# A minibinder interface on a HicB-like antitoxin

The target is a HicB-like antitoxin domain-containing protein from Paenibacillus, part of a toxin-antitoxin system. The site spans the edge of its β-sheet and an adjacent helix, where acidic side chains surround exposed hydrophobic ones. All structures and effects described here come from computational prediction and may not reflect real binding.

Target sequence: MSKDIEYYMNLPYTIEITKRNDGDGIYYFARVEELSGCHTDAPTIAEVIAELEEIQRDYLEIKLESGAEIIEPNEDLPSGQIPLRMPKTMHKQLLNAAKKEGVSANQFAVVHLAQALGIPGNTVGEKLKL

Starting binder, 83 residues: EEEELEEVAEAVRTFGPKYLKMDEINVRIVLRRLYKHPDSRKAVLKFFRRAEEEGMSEKQVRRAMRKNRRDFHRVFGVVFPEQ

Predicted complex (target, then binder):
């Protein structure tokens, strides 16, 4: 059975809805987390959900017709992103240490976190898909 | 109706890549949205014509579209990353 539009529409994509107020009144923003650009807003929750479903279908139909890659949800894994706060002097030290090793601050941090967690950071750091 | 759709489609194909860095897939998504939402077609046409007449930069175009986000978000959402 080929993966058609109904296969994707029934996948457990994450729907995020946010109530917003930006000076013109209250409205709702909705997005499909895994599908970049798949979002909309509307005055009510019912409207934003209906509109998002329509946009998601159009988005996926075009991707299918074009043969483009469609990202499927990975429901058991976190995003891979955390907000990290640190003292300003530690942040400077991180930047300097990363520069000394010729890598980004993010790469430096991820490698050292992997070591701390007992993860084989030497499994070709490029393969960690950062 | 048919003439209006064809006219807005040409505008999107011409000005979408120019002002919004749209690739072919984004263009097709936007056109599908405009097919389903006839009420947005004139607004889109008028917007691109004004942008061209005023010599607007990409930055100015994006800012103007965000100010009218309800009409444009429904059609052009794919070119605006989440906040």
């Amino acid at each position: 059975m080929s993966k058609d539009i109904e296969y994707y529409m029934n996948l457990p994509y994450t729907i995020e809805i946010t109530k917003r107020n930006d000076g013109d009144g209250i409205y709702y923003f909705a997005r499909v987390e895994e599908l970049s650009g798949c979002h909309t807003d509307a005055p009510t929750i019912a409207e934003v959900i209906a509109e998002l479903e329509e946009i998601q279908r159009d988005y996926l139909e075009i991707k299918l017709e074009s043969g483009a890659e469609i990202i499927e949800p990975n429901e058991d894994l976190p995003s891979g992103q955390i907000p990290l706060r640190m003292p300003k002097t530690m942040h400077k030290q991180l930047l300097n240490a990363a520069k000394k090793e010729g890598v980004s601050a993010n790469q430096f941090a991820v490698v050292h976190l992997a070591q701390a967690l007992g993860i084989p950071g030497n499994t070709v750091g490029e393969k960690l898909k950062l | 109706e048919e003439e209006e759709l064809e006219e807005v489609a040409e505008a999107v194909r011409t000005f979408g890549p120019k002002y919004l860095k749209m690739d072919e897939i984004n263009v097709r998504i936007v056109l599908r949205r405009l097919y389903k939402h006839p009420d947005s077609r004139k607004a889109v046409l008028k917007f691109f014509r004004r942008a061209e007449e005023e010599g607007m930069s990409e930055k100015q175009v994006r800012r103007a579209m965000r100010k009218n986000r309800r009409d444009f978000h429904r059609v052009f959402g794919v070119v605006f990353p989440e906040q």

Helix 2 of the binder lies against the target's helix, presenting R28, I29, R32, R33 and K36 to a stretch running from target E54 to E65. Helix 5 and the C-terminal loop meet the sheet around target H39 and D41. Each trial mutates the best binder so far, called the parent sequence.

## Polar contacts at the sheet and the helix

The first trial is H73S. In helix 5, H73 packs against target F29, H39 and T40 and hydrogen-bonds to H39 and D41. Predicted affinity is maintained relative to the parent sequence, which stays in place. Serine gives up the packing but hydrogen-bonds to target D41, including its backbone, which may compensate.

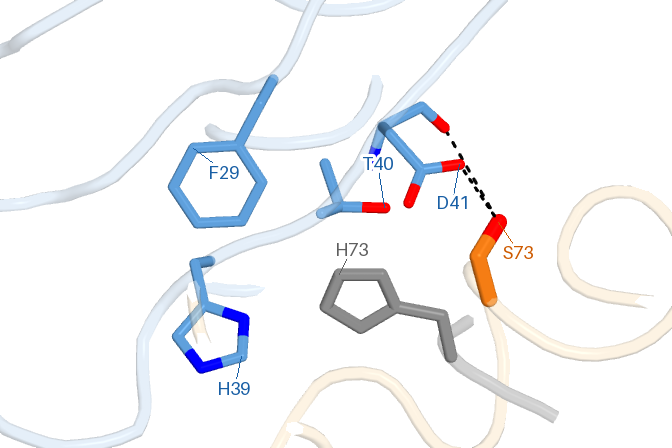
H73S beside target F29, H39, T40 and D41, with the old side chain in gray, the new one in orange and target residues in blue. In every panel, a dashed line is a polar contact in that particular model; a bond that most other predictions lack is treated as absent in the text.

R28Q replaces a helix 2 arginine that rests on target I62 and forms a salt bridge with E65. Against the parent sequence, it likely loses on predicted binding. Glutamine still covers I62 but lacks the salt bridge, suggesting that this packing alone is insufficient.

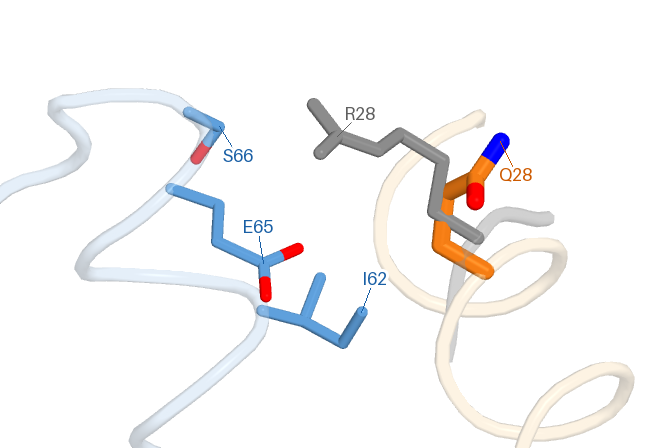
R28Q with target I62, E65 and S66.

R28Y puts an aromatic ring in place of the same contacts with target I62 and E65. This binder is predicted to underperform the parent sequence. No reliable pose emerges, so contacts cannot explain the result, although tyrosine lacks both the charge and the flexibility of arginine.

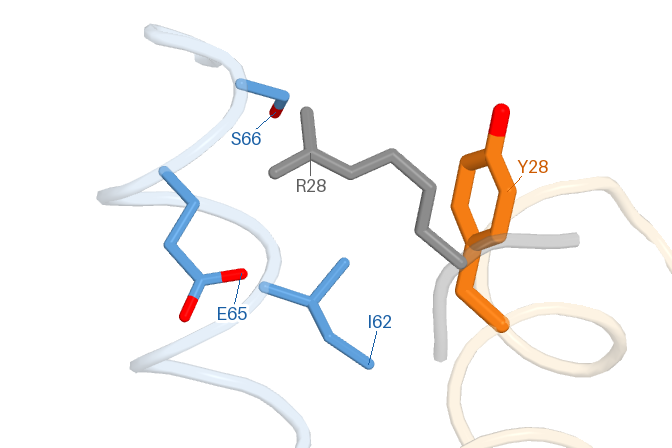
R28Y with target I62, E65 and S66.

R69E reverses a charge in helix 5, where R69 pairs with target D22 and D41 and leans on Y27. The variant likely ranks below the parent sequence in predicted binding. E69 has no lasting contact with the target, plausibly because the aspartates repel it.

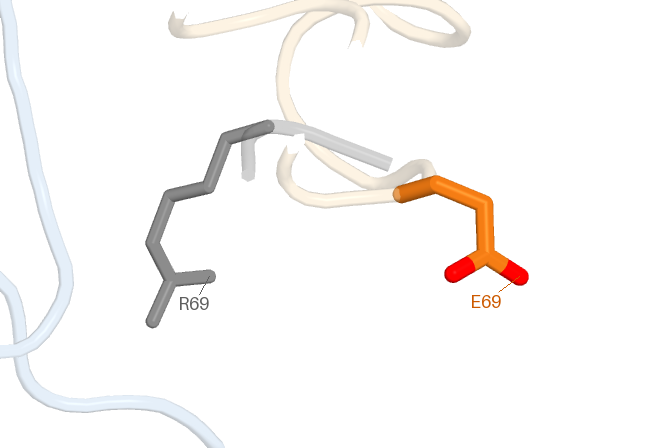
R69E, with the old binder laid onto the new pose and no target residue near enough to draw.

H37P alters the binder loop after helix 2, where H37 hydrogen-bonds to target E54. Predicted affinity decreases sharply from that of the parent sequence. The complex cannot be modelled with confidence; proline offers E54 no hydrogen bond and may also distort the loop.

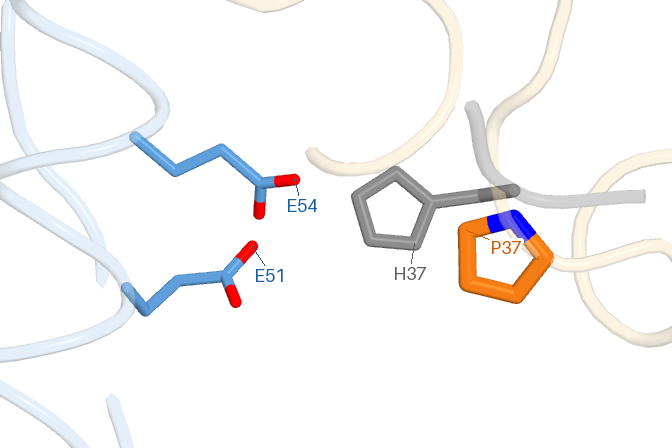
H37P, laid onto the earlier design's pose, with target E51 and E54.

## Helix 4 and the C-terminal loop

K67R exchanges basic residues in helix 4, where the lysine has no persistent target contact. It likely wins on predicted binding and joins the parent sequence. R67 also stays clear of the target, while binder H73 gains packing against target D41. The effect may be indirect, and the contacts do not establish its cause.

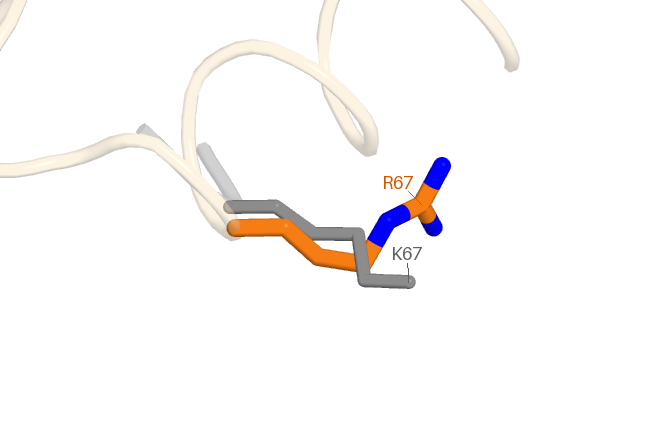
K67R, with no target residue near enough to draw.

G77M adds a side chain in the C-terminal loop, where G77 contributes a backbone hydrogen bond to target H39. The binder is predicted to outperform the parent sequence, and the mutation is carried forward. M77 keeps that bond and packs against target H39 and I55, probably filling space between sheet and helix that glycine leaves empty. Nearby, binder V78 loses a backbone hydrogen bond to target G37, while binder E82 leaves target F29 and gains contacts with S36 and G37.

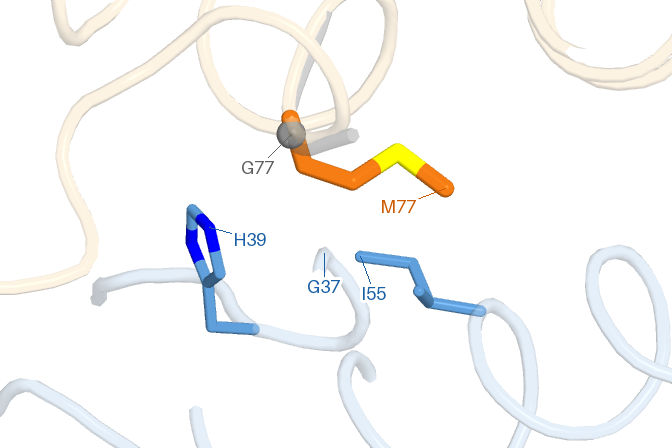
G77M with target G37, H39 and I55.

R74Y+M77T changes both the helix 5 arginine that lies against target E51 and the methionine on H39 and I55. The pair likely ranks far below the parent sequence in predicted binding. Y74 still meets E51, but T77 only grazes the target and lacks the backbone bond to H39. Binder R69 also loses its salt bridge with target D24. The shorter residue at 77 may contribute, but the two mutations cannot be separated here.

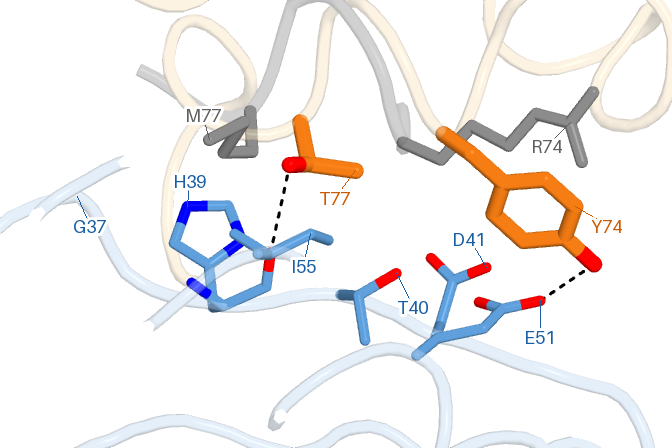
R74Y+M77T with target G37, H39, T40, D41, E51 and I55.

V78Y enlarges a loop residue that only brushes target G37. Relative to the parent sequence, predicted affinity falls steeply. Y78 packs against target H39, but binder R69 loses contacts with target D24 and D41. The ring may shift the binder, gaining a local contact at the expense of others.

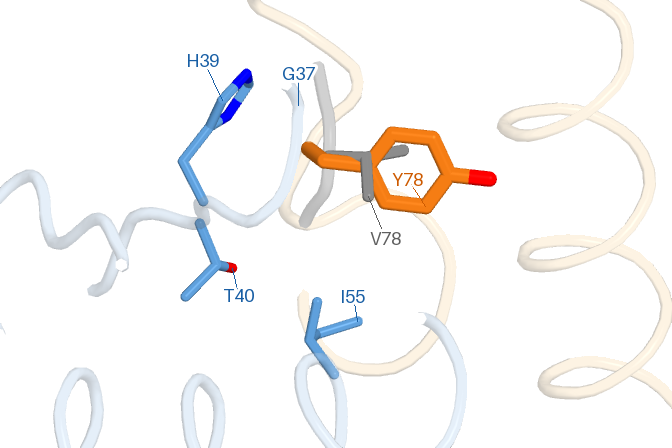
V78Y, with the old binder laid onto the new pose, beside target G37, H39, T40 and I55.

## The helix 2 face and the tail

R28I+E82V replaces two charged residues with branched hydrophobic ones. R28 now rests on target I62 and hydrogen-bonds to S66, while E82 forms a salt bridge with target R31 and contacts S36, G37 and H39. The pair likely loses heavily to the parent sequence on predicted binding. No dependable pose is obtained. Neither new side chain can make the former polar contacts, but their shares of the loss are unknown.

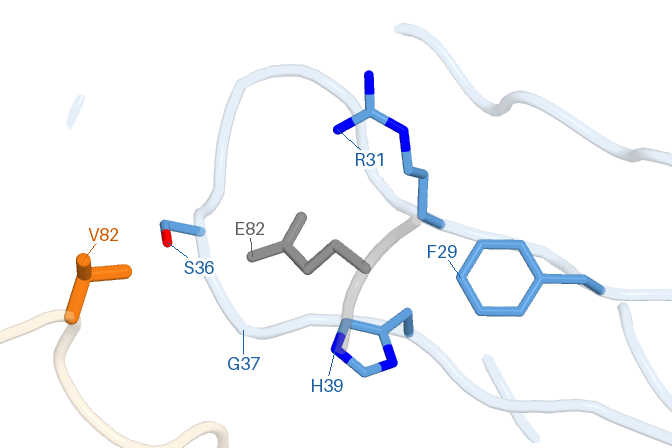
E82V, laid onto the earlier design's pose, with target F29, R31, S36, G37 and H39.

K36R+R74K swaps basic residues at two positions: K36 forms a salt bridge with target D58, and R74 packs against E51. The binder is predicted to perform like the parent sequence, so neither mutation is retained. R36 bridges to both D58 and E61, and K74 still lies against E51. Preserving length and positive charge probably preserves each residue's role.

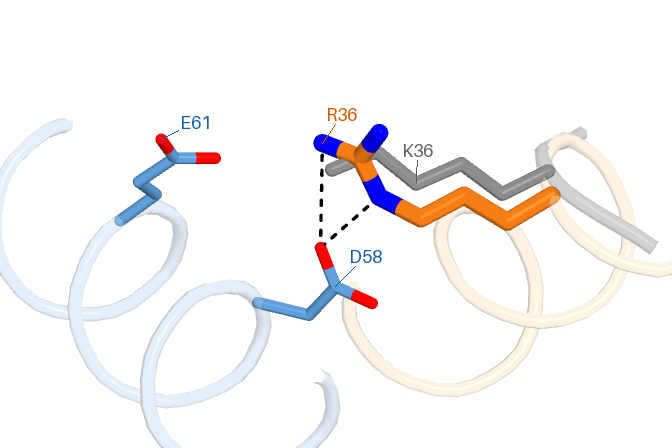
K36R with target D58 and E61.

K46A+V78P combines a helix 3 position without stable target contact and the loop valine that skims target G37. The variant likely ranks above the parent sequence in predicted binding, and both mutations are kept. A46 remains off the interface and P78 still only skims G37. Binder E82, however, trades target S36 and G37 for packing on F29 and a backbone hydrogen bond to R20. Proline may organize the tail, or alanine may favor its helix, but neither can be credited separately.

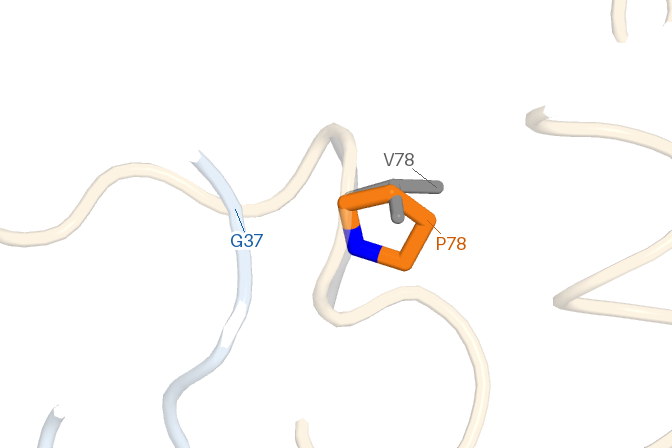
V78P with target G37.

K36R is next tried alone, replacing the lysine paired with target D58. Predicted affinity holds at the level of the parent sequence, which keeps K36. Arginine retains D58, adds a salt bridge to target E61 and packs against E54. These additions bring no evident benefit, perhaps because exposed ion pairs compete with water and binder R32 already engages E61.

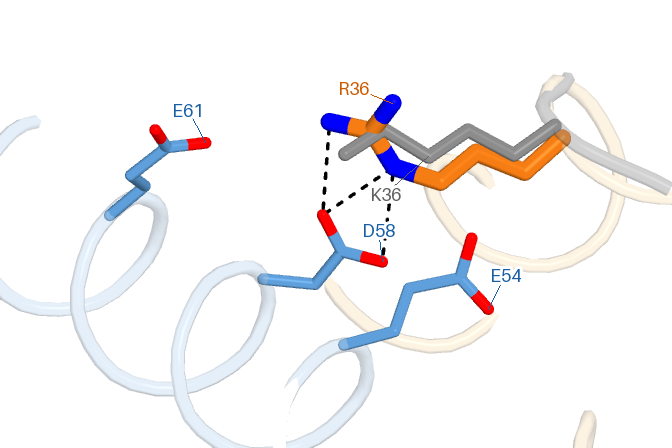
K36R with target E54, D58 and E61.

## Between the sheet and the helix, and along their rims

R69E+M77W alters the arginine on target Y27 and D41 together with the methionine, which now packs against target H39, I55 and Y59. The pair likely loses to the parent sequence by a wide margin in predicted binding. Its pose is uncertain. Tryptophan may be too bulky, but R69E is already unfavorable alone, so this trial cannot establish a size limit at 77.

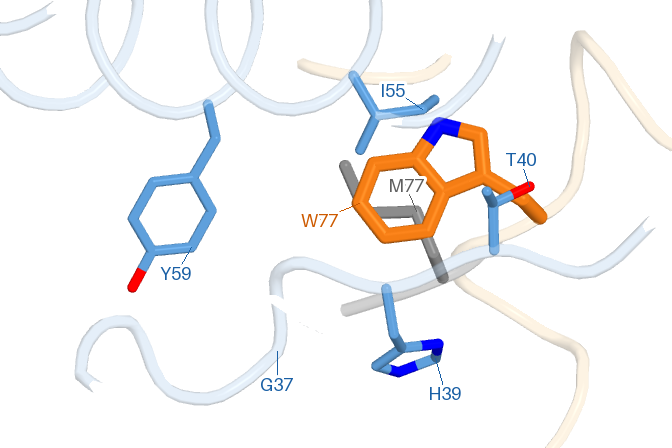
M77W with target G37, H39, T40, I55 and Y59.

R74L substitutes a hydrophobic residue for the arginine against target E51. The binder is predicted to fall far short of the parent sequence. L74 makes only marginal contact with target T40 and E51, and binder H73 loses its packing on D41. Since lysine is tolerated alongside K36R, a long, positive side chain seems to suit this acidic neighbor, even without a modelled salt bridge.

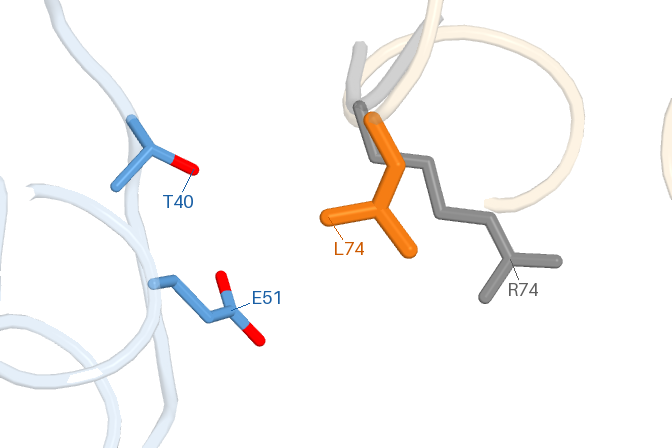
R74L, with the old binder laid onto the new pose, beside target T40 and E51.

M77A shortens the side chain lying on target H39, I55 and Y59. The variant likely ranks well below the parent sequence in predicted binding. Alanine keeps the backbone bond to H39 and still touches I55, but no longer packs on H39 or Y59; binder E82 also leaves target R20 and F29. With the backbone bond intact, the loss points to the reach of methionine as its main asset.

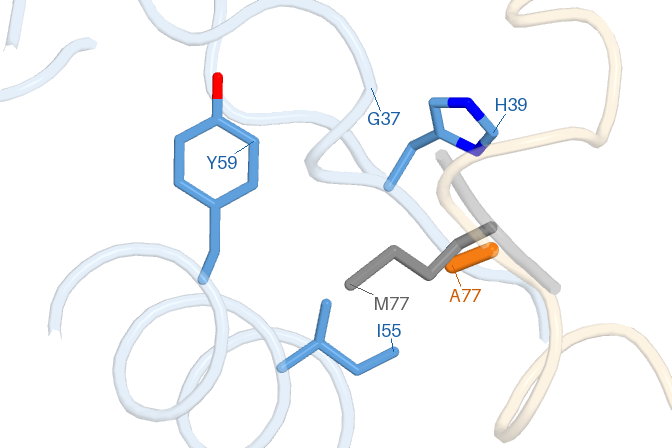
M77A with target G37, H39, I55 and Y59.

R28E reverses the charge of the residue contacting target I62 and S66. Predicted affinity decreases greatly against the parent sequence. E28 retains I62 but loses the hydrogen bond to S66, and binder R69 and E82 lose contacts on the target's sheet. Repulsion from the acidic helix is a plausible cause, consistent with the milder penalty for neutral glutamine in an earlier parent sequence.

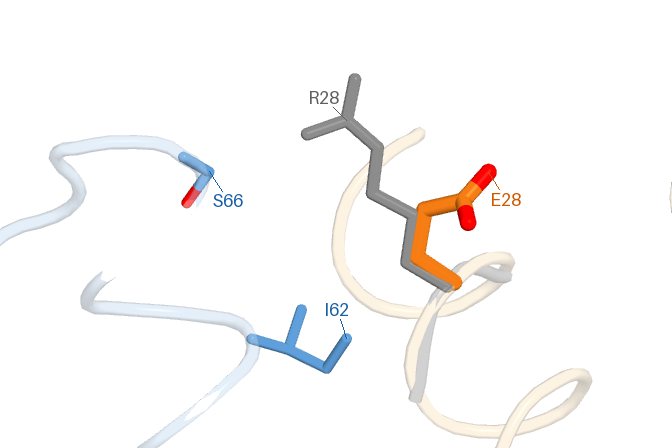
R28E with target I62 and S66.

A9E+M77A pairs a helix 1 position lacking steady target contact with the methionine on target H39, I55 and Y59. Against the parent sequence, it likely loses badly on predicted binding. E9 stays off the interface, and A77 again keeps only the backbone bond and I55. Binder R28 gains a salt bridge to target E65, and binder R33 and H37 engage target E54, without rescuing the design. M77A alone is enough to account for a large loss.

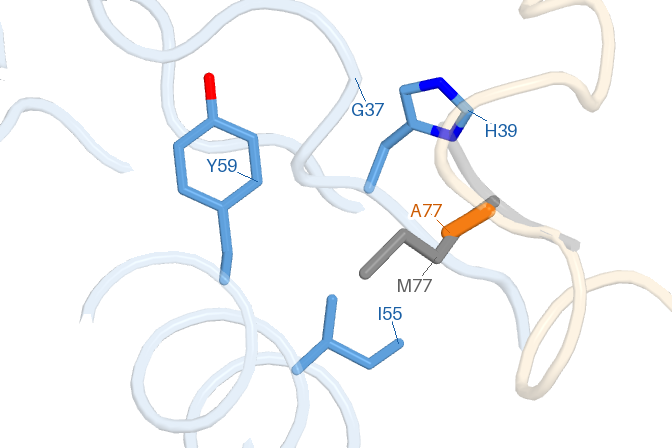
M77A with target G37, H39, I55 and Y59.

## What the target asks of a binder

The best design carries K46A, K67R, G77M and V78P. It is predicted to bind far better than the starting binder, and its interface is modelled with confidence.

Final binder: EEEELEEVAEAVRTFGPKYLKMDEINVRIVLRRLYKHPDSRKAVLAFFRRAEEEGMSEKQVRRAMRRNRRDFHRVFMPVFPEQ

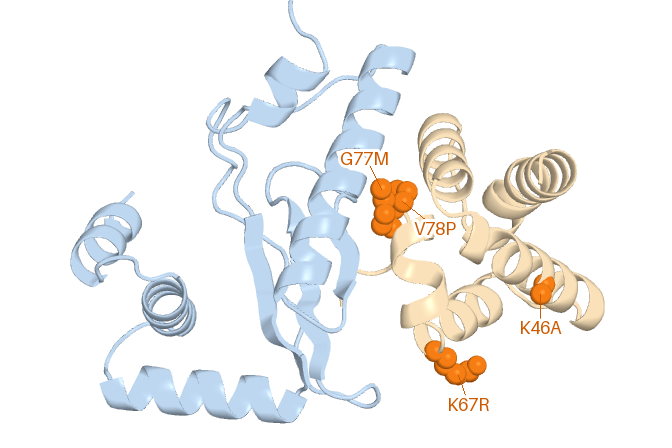
The final complex, with the target in pale blue, the binder in pale orange and side chains that differ from the start as orange spheres.

The predictions favor a long, flexible hydrophobic side chain at binder position 77, reaching target H39, I55 and Y59 while its backbone hydrogen-bonds to H39. Around it they favor basic residues: arginine at 28 over target I62, arginine at 69 beside D41, and arginine or probably lysine at 74 against E51. Position 36 accepts either basic residue opposite target D58, and position 73 accepts histidine or serine, both hydrogen-bonding to D41.

Binder I29 covers target Y59 and I62, R32 and R33 pair with the acidic helix, and E82 pairs with target R31, although none is tested alone. Compact residues suit position 78, with proline favored in combination with A46, and R67 appears to help from outside the interface.

The predictions argue against acidic residues at 28 or 69, glutamine or tyrosine at 28, proline at 37, leucine at 74, a short side chain at 77 and tyrosine at 78. They also suggest that an added salt bridge on this surface need not help, whereas filling the space between the target's sheet and helix does.